An isoleucine on a strand of the target, bacterial D,D-heptose 1,7-bisphosphate phosphatase, sat at the centre of this site and offered its backbone for hydrogen bonding, with charged helices on either side. The structures and outcomes here were all predicted by computer, and no binding was measured.

Target sequence: MPKPAIFLDRDGTLIEERHYLSEPAQVSIFPGAIEALSQLSQAGYALVIVTNQSGIGRGLFTEDQLAIVHRHLEKSLADGGVSLDGIYHCPHAPDQACECRKPLPGLVRRACDDLGLDPARSWVIGDKPADVALGMNVGARPILVLTGYGESSRTAPEVAAASAHIAEDLPSATRFILDSH

Starting nanobody: EVQLVESGGGLVQPGGSLRLSCAASGFSLSDVYRIGWVRRAPGKGEELVARLYTRNDHTSYADSVKGRFTISADISKNTAYLQMNSLRVEDTAVYYCAKSDSVEYSGEYYFDYWGQGTLVTVSS

Predicted starting complex, target first:
Amino acid sequence: MPKPAIFLDRDGTLIEERHYLSEPAQVSIFPGAIEALSQLSQAGYALVIVTNQSGIGRGLFTEDQLAIVHRHLEKSLADGGVSLDGIYHCPHAPDQACECRKPLPGLVRRACDDLGLDPARSWVIGDKPADVALGMNVGARPILVLTGYGESSRTAPEVAAASAHIAEDLPSATRFILDSH
Amino acid sequence: EVQLVESGGGLVQPGGSLRLSCAASGFSLSDVYRIGWVRRAPGKGEELVARLYTRNDHTSYADSVKGRFTISADISKNTAYLQMNSLRVEDTAVYYCAKSDSVEYSGEYYFDYWGQGTLVTVSS
Repeated sequence: MPKPAIFLDRDGTLIEERHYLSEPAQVSIFPGAIEALSQLSQAGYALVIVTNQSGIGRGLFTEDQLAIVHRHLEKSLADGGVSLDGIYHCPHAPDQACECRKPLPGLVRRACDDLGLDPARSWVIGDKPADVALGMNVGARPILVLTGYGESSRTAPEVAAASAHIAEDLPSATRFILDSH
Repeated sequence: EVQLVESGGGLVQPGGSLRLSCAASGFSLSDVYRIGWVRRAPGKGEELVARLYTRNDHTSYADSVKGRFTISADISKNTAYLQMNSLRVEDTAVYYCAKSDSVEYSGEYYFDYWGQGTLVTVSS
């Protein structure tokens, strides 16, 4: 039976928003995020990052630079006892044709195929309207967090249309998920 | 030194079975994220025939081998396997064992390290 997952945005949700983050030293994990992810993993959720990284398509940094950042993030989470099940990114600029830039479903669909996941039993957590729309597009339940761009995102049409749960941060989103579990 | 060494290939008749082994050395399979078996038939490109994601034990197979091939790993022997049953002539290929340690998706056929391959020939 396919497993439930947490499809998690990186910037503004798990780590502090840095525009075009391209170096490991720029990674700052939000307080409480590691414990939240640990609780979700122990509850049986696969943990999958899905992130738009348009800096690659814009020529601002490379796939190799992003890989170094993500290996650092993996290690930081592992040092805190959390192992991710996957990291998926879209490298395209907004004006490039693709199937993967959120809210398009490509990243979630690929993760589900690769890892045996069920989007109908899954959640999408992010701080932007595209994350909420992604949840709706794949049949998962969206949560908007108020970190990062979340305060400005909460009034977006996508949030209202989805009736998305709004949580202060990732730990609060986790509590909501586990209470619904 | 990191090594993946395939063995168990050879000549087999259609309908037969083979078990390929992939012996790992220089690292532990318990540290591996993804193990795959990729084959290259004469005059054809690469086909990912089986993969195993060690974190959640999810396996997947190419449609051409589903129900006939099984991927597994034995951590205590530091060895991965491909059990191939009901072999067909079109299964003739060089079979490569490969691994990835990173959870980041970099393409269906991307692996950090590849073995040298073992030849399987299915012929009457």

Numbering is sequential along each chain, without an antibody scheme. In the starting model, CDR3 residues Val103 and Tyr105 made backbone hydrogen bonds with that isoleucine, target Ile87, while CDR2 covered target Asp114 to Gly116. Each variant was built on the running best, initially this nanobody.

## Variant 1: R55A

R55A sent predicted binding sharply downward. Arg55 in CDR2 had only grazed target Ser83, Leu84 and Asp85, yet the alanine variant could not be placed reliably. Losing a positive charge near Asp85 may have mattered, although such light contacts explain little.

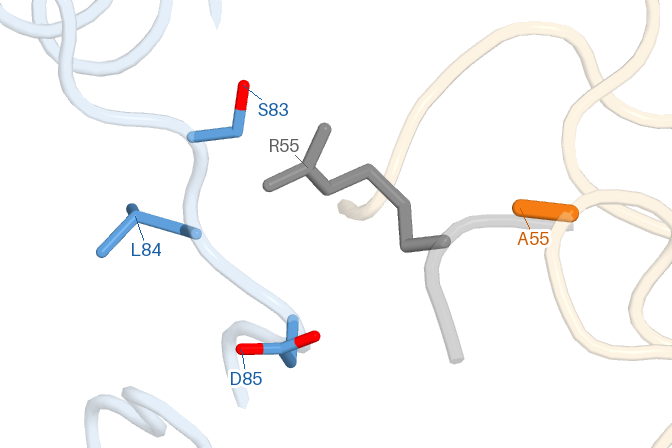
R55A beside target Ser83, Leu84 and Asp85, with the old side chain in gray, the new one in orange and target residues in blue. Only one of the repeated predictions is pictured each time, with dashes for its possible hydrogen bonds; the text goes by what most predictions agree on, which may be fewer bonds.

## Variant 2: R51K/H58T

Next to the running best, R51K/H58T was predicted to bind far worse. In CDR2, Arg51 had formed a salt bridge with target Asp114, and His58 had rested against target Leu115 and Gly116. No dependable pose remained. Both replacements shortened the side chain, but their effects could not be separated.

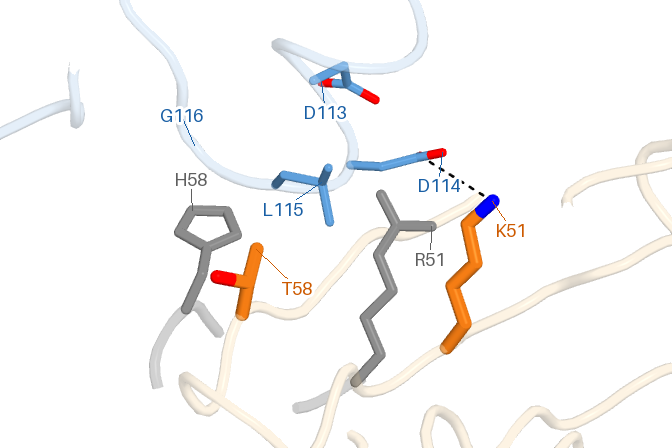
R51K/H58T with target Asp113, Asp114, Leu115 and Gly116.

## Variant 3: Y105I

The computed consequence of Y105I was greatly weakened binding. Besides pairing with the strand, binder Tyr105 had lain against target Tyr88 and Arg110 and hydrogen-bonded to the latter. Isoleucine left the docking uncertain, perhaps because a branched aliphatic group cannot replace a flat ring with a polar tip.

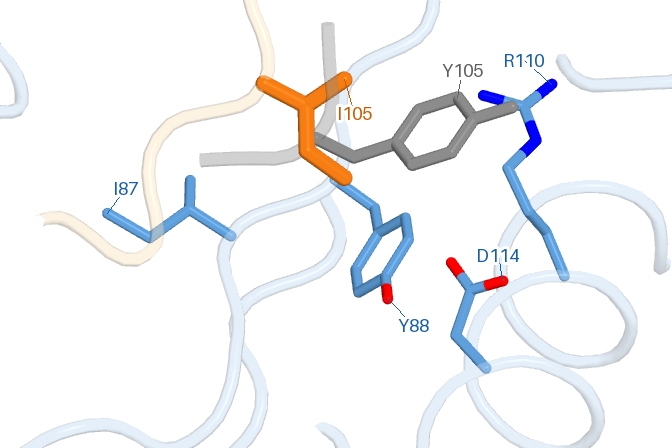
Y105I with target Ile87, Tyr88, Arg110 and Asp114.

## Variant 4: H58R/Y105M

H58R/Y105M moved modelled binding downward. It removed the binder's histidine from target Leu115 and Gly116 and its tyrosine from target Tyr88 and Arg110, and no clear complex emerged. Flexible methionine may also be a poor substitute for the ring, though H58R could have contributed.

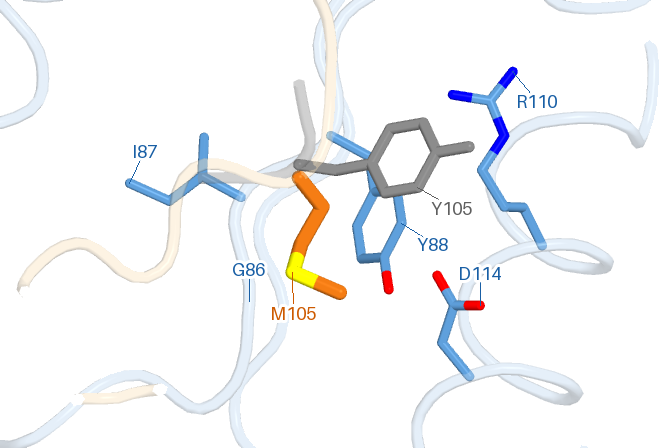
Y105M with target Gly86, Ile87, Tyr88, Arg110 and Asp114.

## Variant 5: Y53F

Compared with the running best, Y53F was expected to bind much worse. Tyr53 in CDR2 had leaned on target Asp114 and Leu115, and deleting just its hydroxyl left no trustworthy pose. That group had no hydrogen bond to the target in the starting model, so the contacts do not explain the loss.

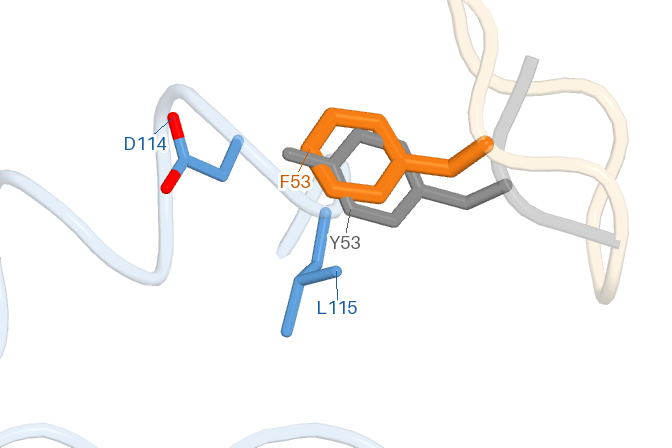
Y53F beside target Asp114 and Leu115.

## Variant 6: S30D/R55S

S30D/R55S severely weakened predicted binding. Ser30 in CDR1 had made no lasting contact, and binder Arg55 had only brushed target Ser83 to Asp85, but the variant had no settled placement. As with R55A, a more negative binder may have suited this partly acidic site poorly. The starting design remained the running best.

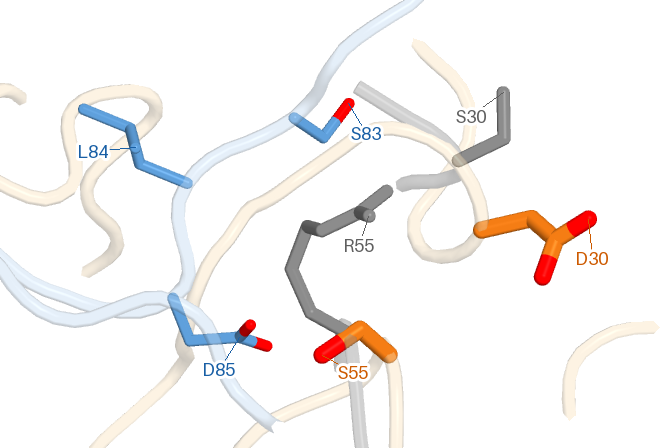
S30D/R55S with target Ser83, Leu84 and Asp85.

## Variant 7: E104I

E104I sent predicted binding sharply upward, and the variant became the running best. Glu104 in CDR3 had hydrogen-bonded to target His70 and His89, whereas isoleucine nestled against His70 and Arg71 on the target helix. Elsewhere, binder Tyr53 gained a hydrogen bond to target Asp85, and binder Tyr33 switched from Asp85 to Ser83.

Burying a carboxylate means stripping away its water, and the glutamate's hydrogen bonds may not have repaid that cost. An uncharged side chain could cover the helix more cheaply.

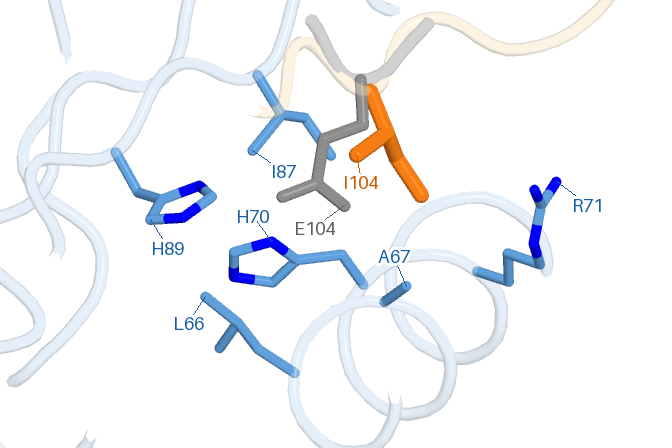
E104I among target Ala67, His70, Arg71, Ile87 and His89.

## Variant 8: R55S/V103H

Next to the running best, which now carried E104I, R55S/V103H bound far worse in the model. Binder Val103 had fitted against target Glu74 and Leu84 to Ile87, while binder Arg55 had skimmed target Ser83. No convincing pose survived. Histidine may be too large or polar for the valine's niche, but R55S was also a suspect.

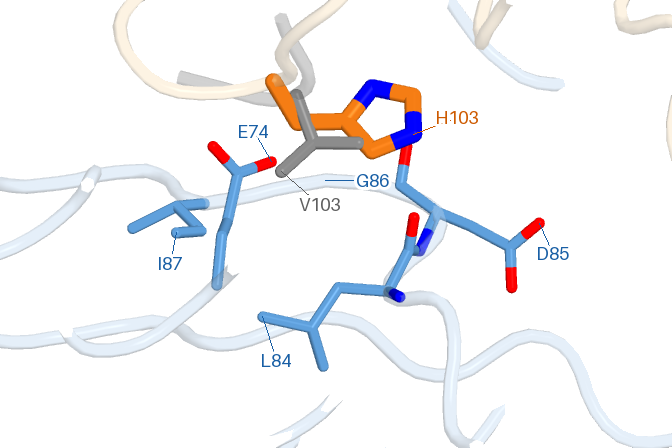
V103H with target Glu74 and Leu84 to Ile87.

## Variant 9: Y33A/V103P

The predicted result of Y33A/V103P was much weaker binding. Ala33 in CDR1 lost the tyrosine's hydrogen bond to target Ser83. Binder Pro103 kept the valine's packing partners but lost the backbone bond to target Ile87, consistent with proline having no amide hydrogen. The nanobody shifted, and its Ile104 left the helix to pair with the backbone of target Asp85 and Ile87.

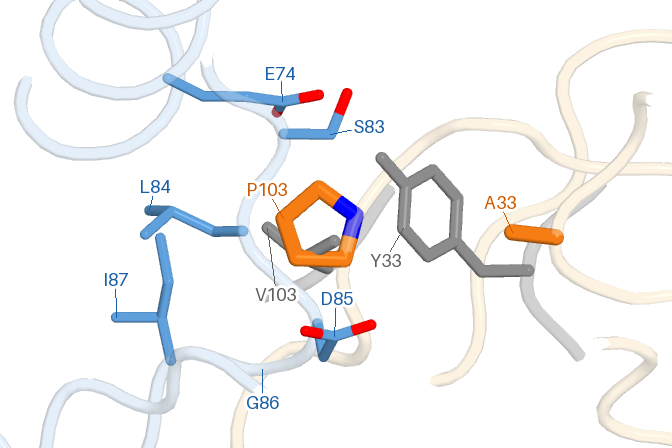
Y33A/V103P with target Glu74 and Ser83 to Ile87.

## Variant 10: V103L/Y110N

With V103L/Y110N, computed binding fell steeply. Binder Leu103 retained the backbone bond to target Ile87 but no longer packed against Gly86 or Ile87, suggesting a poorer fit for the longer side chain. Asn110 in CDR3 lost the tyrosine's faint contact with target Asp114, and binder Tyr33 let go of target Ser83. Neither mutation was tested alone.

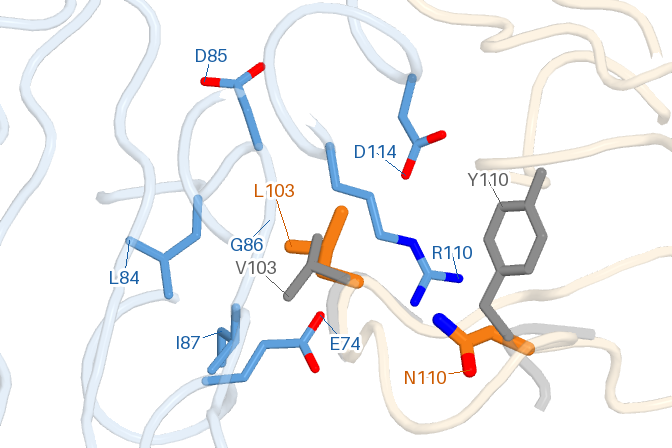
V103L/Y110N with target Glu74, Leu84 to Ile87, Arg110 and Asp114.

## Variant 11: S102R/V103R

Against the running best, S102R/V103R was predicted to bind far worse. Binder Ser102 had sat lightly by target Arg71 and Glu74, next to the snugly packed valine. Although Glu74 offered an opposite charge, the two arginines yielded no reliable complex, possibly for lack of room.

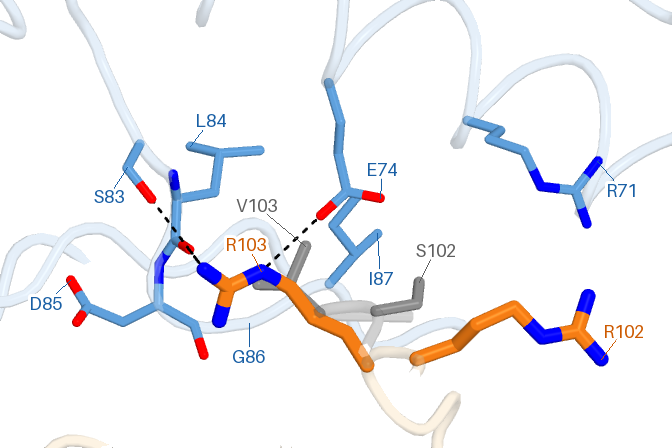
S102R/V103R with target Arg71, Glu74 and Ser83 to Ile87.

## Variant 12: S102V/Y110F

S102V/Y110F greatly weakened modelled binding. Binder Val102 grazed target Glu74 much as serine had, and binder Phe110 traded a marginal contact with target Asp114 for one with Arg71. Binder Tyr105 even gained a backbone hydrogen bond to target His89. Both mutations removed a hydroxyl, but the contacts do not account for so large a drop.

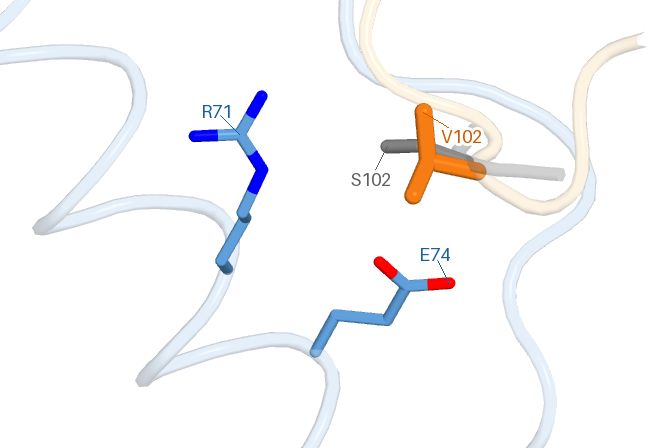
S102V beside target Arg71 and Glu74.

## Variant 13: L52I/E108K

L52I/E108K moved predicted binding upward, and both mutations were carried forward. Binder position 52 made no steady contact before or after, while Lys108 in CDR3 just reached target Glu63, unlike the glutamate. Nearby, binder Ser106 gained packing and a hydrogen bond with target His89, and binder Tyr105 met target Leu115.

The charge reversal plausibly suited the target's acidic Glu63 and Asp64, although an indirect effect of L52I could not be excluded.

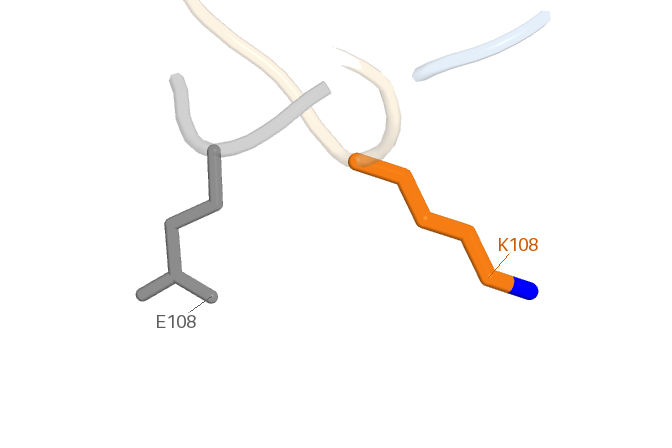
E108K, with the old binder laid onto the new pose and no target residue close enough to be drawn.

## Variant 14: S28T/Y33R

Next to the running best, S28T/Y33R was predicted to bind better, and it took over that role. In CDR1, Tyr33 had by now only brushed target Glu74, Ser83 and Leu84, whereas arginine hydrogen-bonded to the Leu84 backbone. Some packing on target Asp85 and Gly86 was lost.

A long, positive donor seems well matched to a backbone carbonyl among acidic residues. Binder position 28 had no steady contact in either form, but its share of the gain was not isolated.

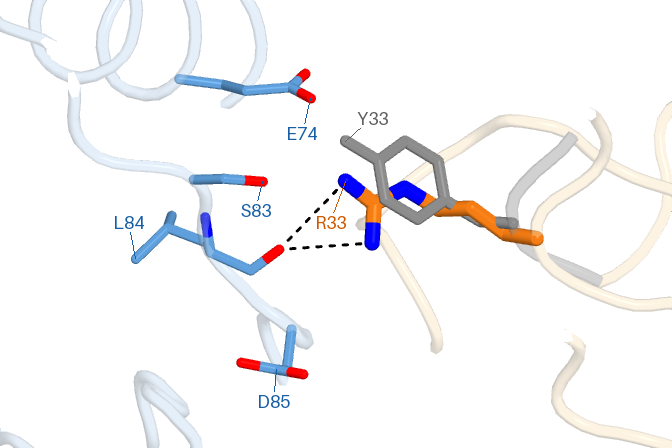
Y33R with target Glu74, Ser83, Leu84 and Asp85.

## Variant 15: H58R/Y105F

The computed consequence of H58R/Y105F was much weaker binding. Binder Arg58 kept the histidine's contacts and added a salt bridge to target Asp113. Binder Phe105 preserved the packing and strand pairing, but its backbone lost a hydrogen bond to target Arg110. The binder's Tyr53 and Arg55 also lost their bonds to target Asp85 and Ser83, so scattered losses may have outweighed the new charge pair.

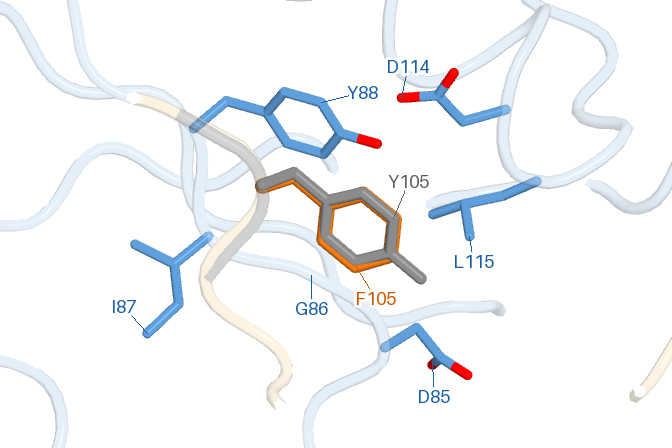
Y105F with target Asp85 to Tyr88, Asp114 and Leu115.

## Variant 16: R33K/I104Y

R33K/I104Y left predicted binding about level and was not kept. Binder Lys33 bonded to target Ser83 in place of Leu84. Binder Tyr104 covered target Ala67 and His70, as isoleucine had, and also reached Ile87 and hydrogen-bonded to His89. However, binder Ser106 lost its hold on that histidine, so gains and losses may have cancelled.

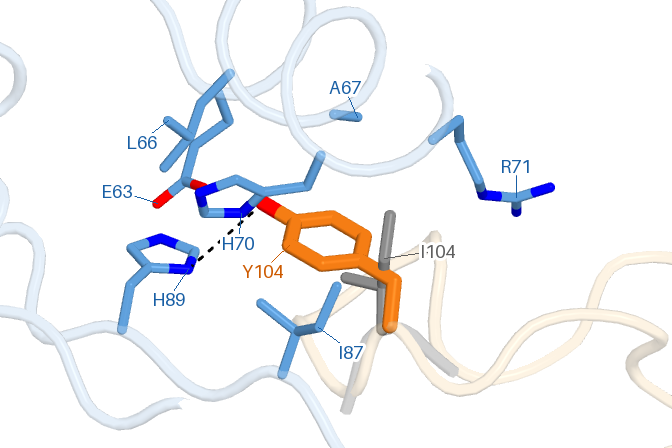
I104Y among target Ala67, His70, Arg71, Ile87 and His89.

## Variant 17: I104P/K108R

Relative to the running best, I104P/K108R was expected to bind far worse. Binder Pro104 abandoned target Ala67 and His70 and paired with target Ile87, while binder Val103 and Tyr105 lost their own backbone bonds to it. Proline's rigidity probably disturbed the strand alignment. Binder Arg108 also lacked the salt bridge to target Asp64 that lysine made in the running best.

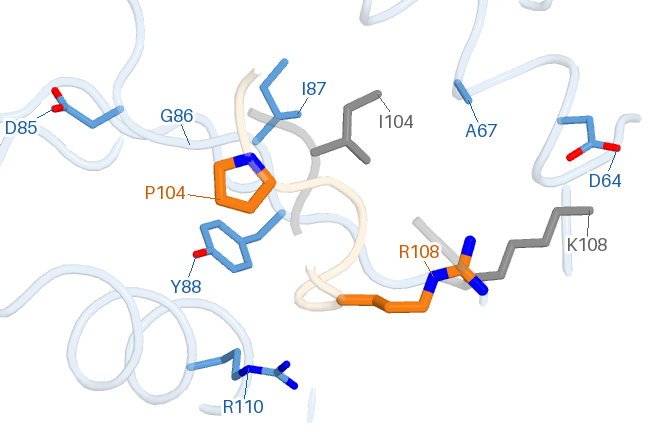
I104P/K108R with target Asp64, Ala67, Asp85 to Tyr88 and Arg110.

## Variant 18: R51K/Y110D

R51K/Y110D roughly preserved modelled binding, and the running best stayed in place. Binder Arg51 had bridged to target Asp113 and Asp114, but lysine reached only Asp114. Binder Asp110 exchanged the tyrosine's contacts with Asp114 for a salt bridge to target Arg110, which may have compensated. R51K was therefore tolerable in this setting.

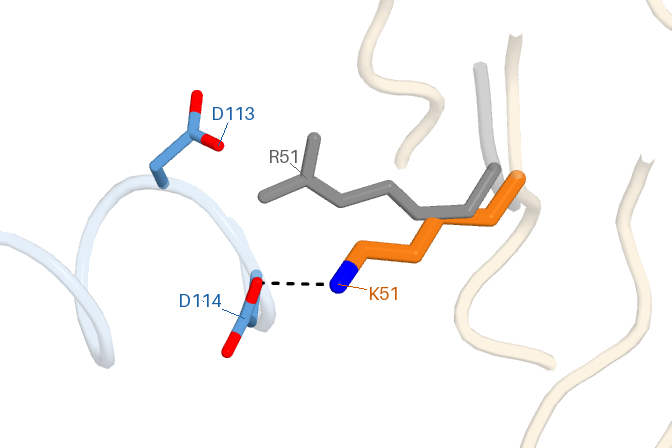
R51K beside target Asp113 and Asp114.

## The overall best design

Variant 14 was the overall best, carrying S28T/Y33R/L52I/E104I/E108K. It had a confidently modelled interface and was predicted to bind far better than the start.

Final sequence: EVQLVESGGGLVQPGGSLRLSCAASGFTLSDVRRIGWVRRAPGKGEELVARIYTRNDHTSYADSVKGRFTISADISKNTAYLQMNSLRVEDTAVYYCAKSDSVIYSGKYYFDYWGQGTLVTVSS

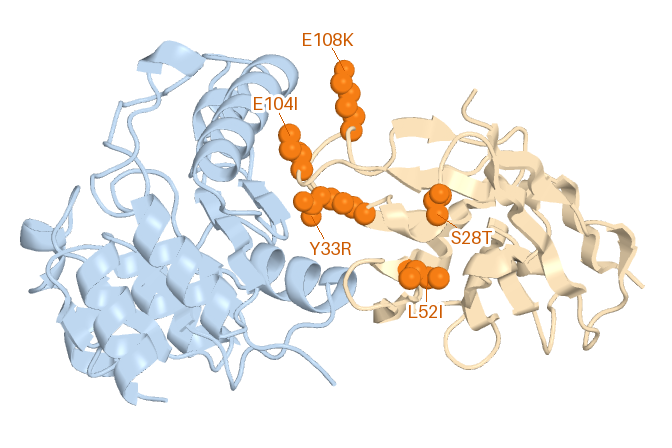
The whole final complex, with the target in pale blue, the binder in pale orange and side chains that differ from the start as orange spheres.

## What the target wanted

The predictions favored a CDR3 that paired with the backbone of target Ile87 through a compact valine at 103 and a tyrosine at 105. Between them, position 104 did best with a sizeable uncharged side chain against the target helix: isoleucine gave the only gain traced to a single mutation, and tyrosine was comparable alongside R33K.

Around that core, the models favored positive binder side chains: Arg33 by the backbone of target Leu84, Arg51 by target Asp113 and Asp114, Arg55 by target Ser83, and Lys108 by target Asp64. Lysine was tolerated at 33 and 51 in particular pairings. They also favored keeping binder Tyr53 and His58 over target Leu115, and serine at binder position 102.

The changes to avoid, judging largely from paired mutations, were proline at 103 or 104, larger residues at 103, and any of the tested replacements for Tyr53, Arg55 or Tyr105. Extra positive charge did not rescue predicted binding when the existing packing or hydrogen bonds were disturbed.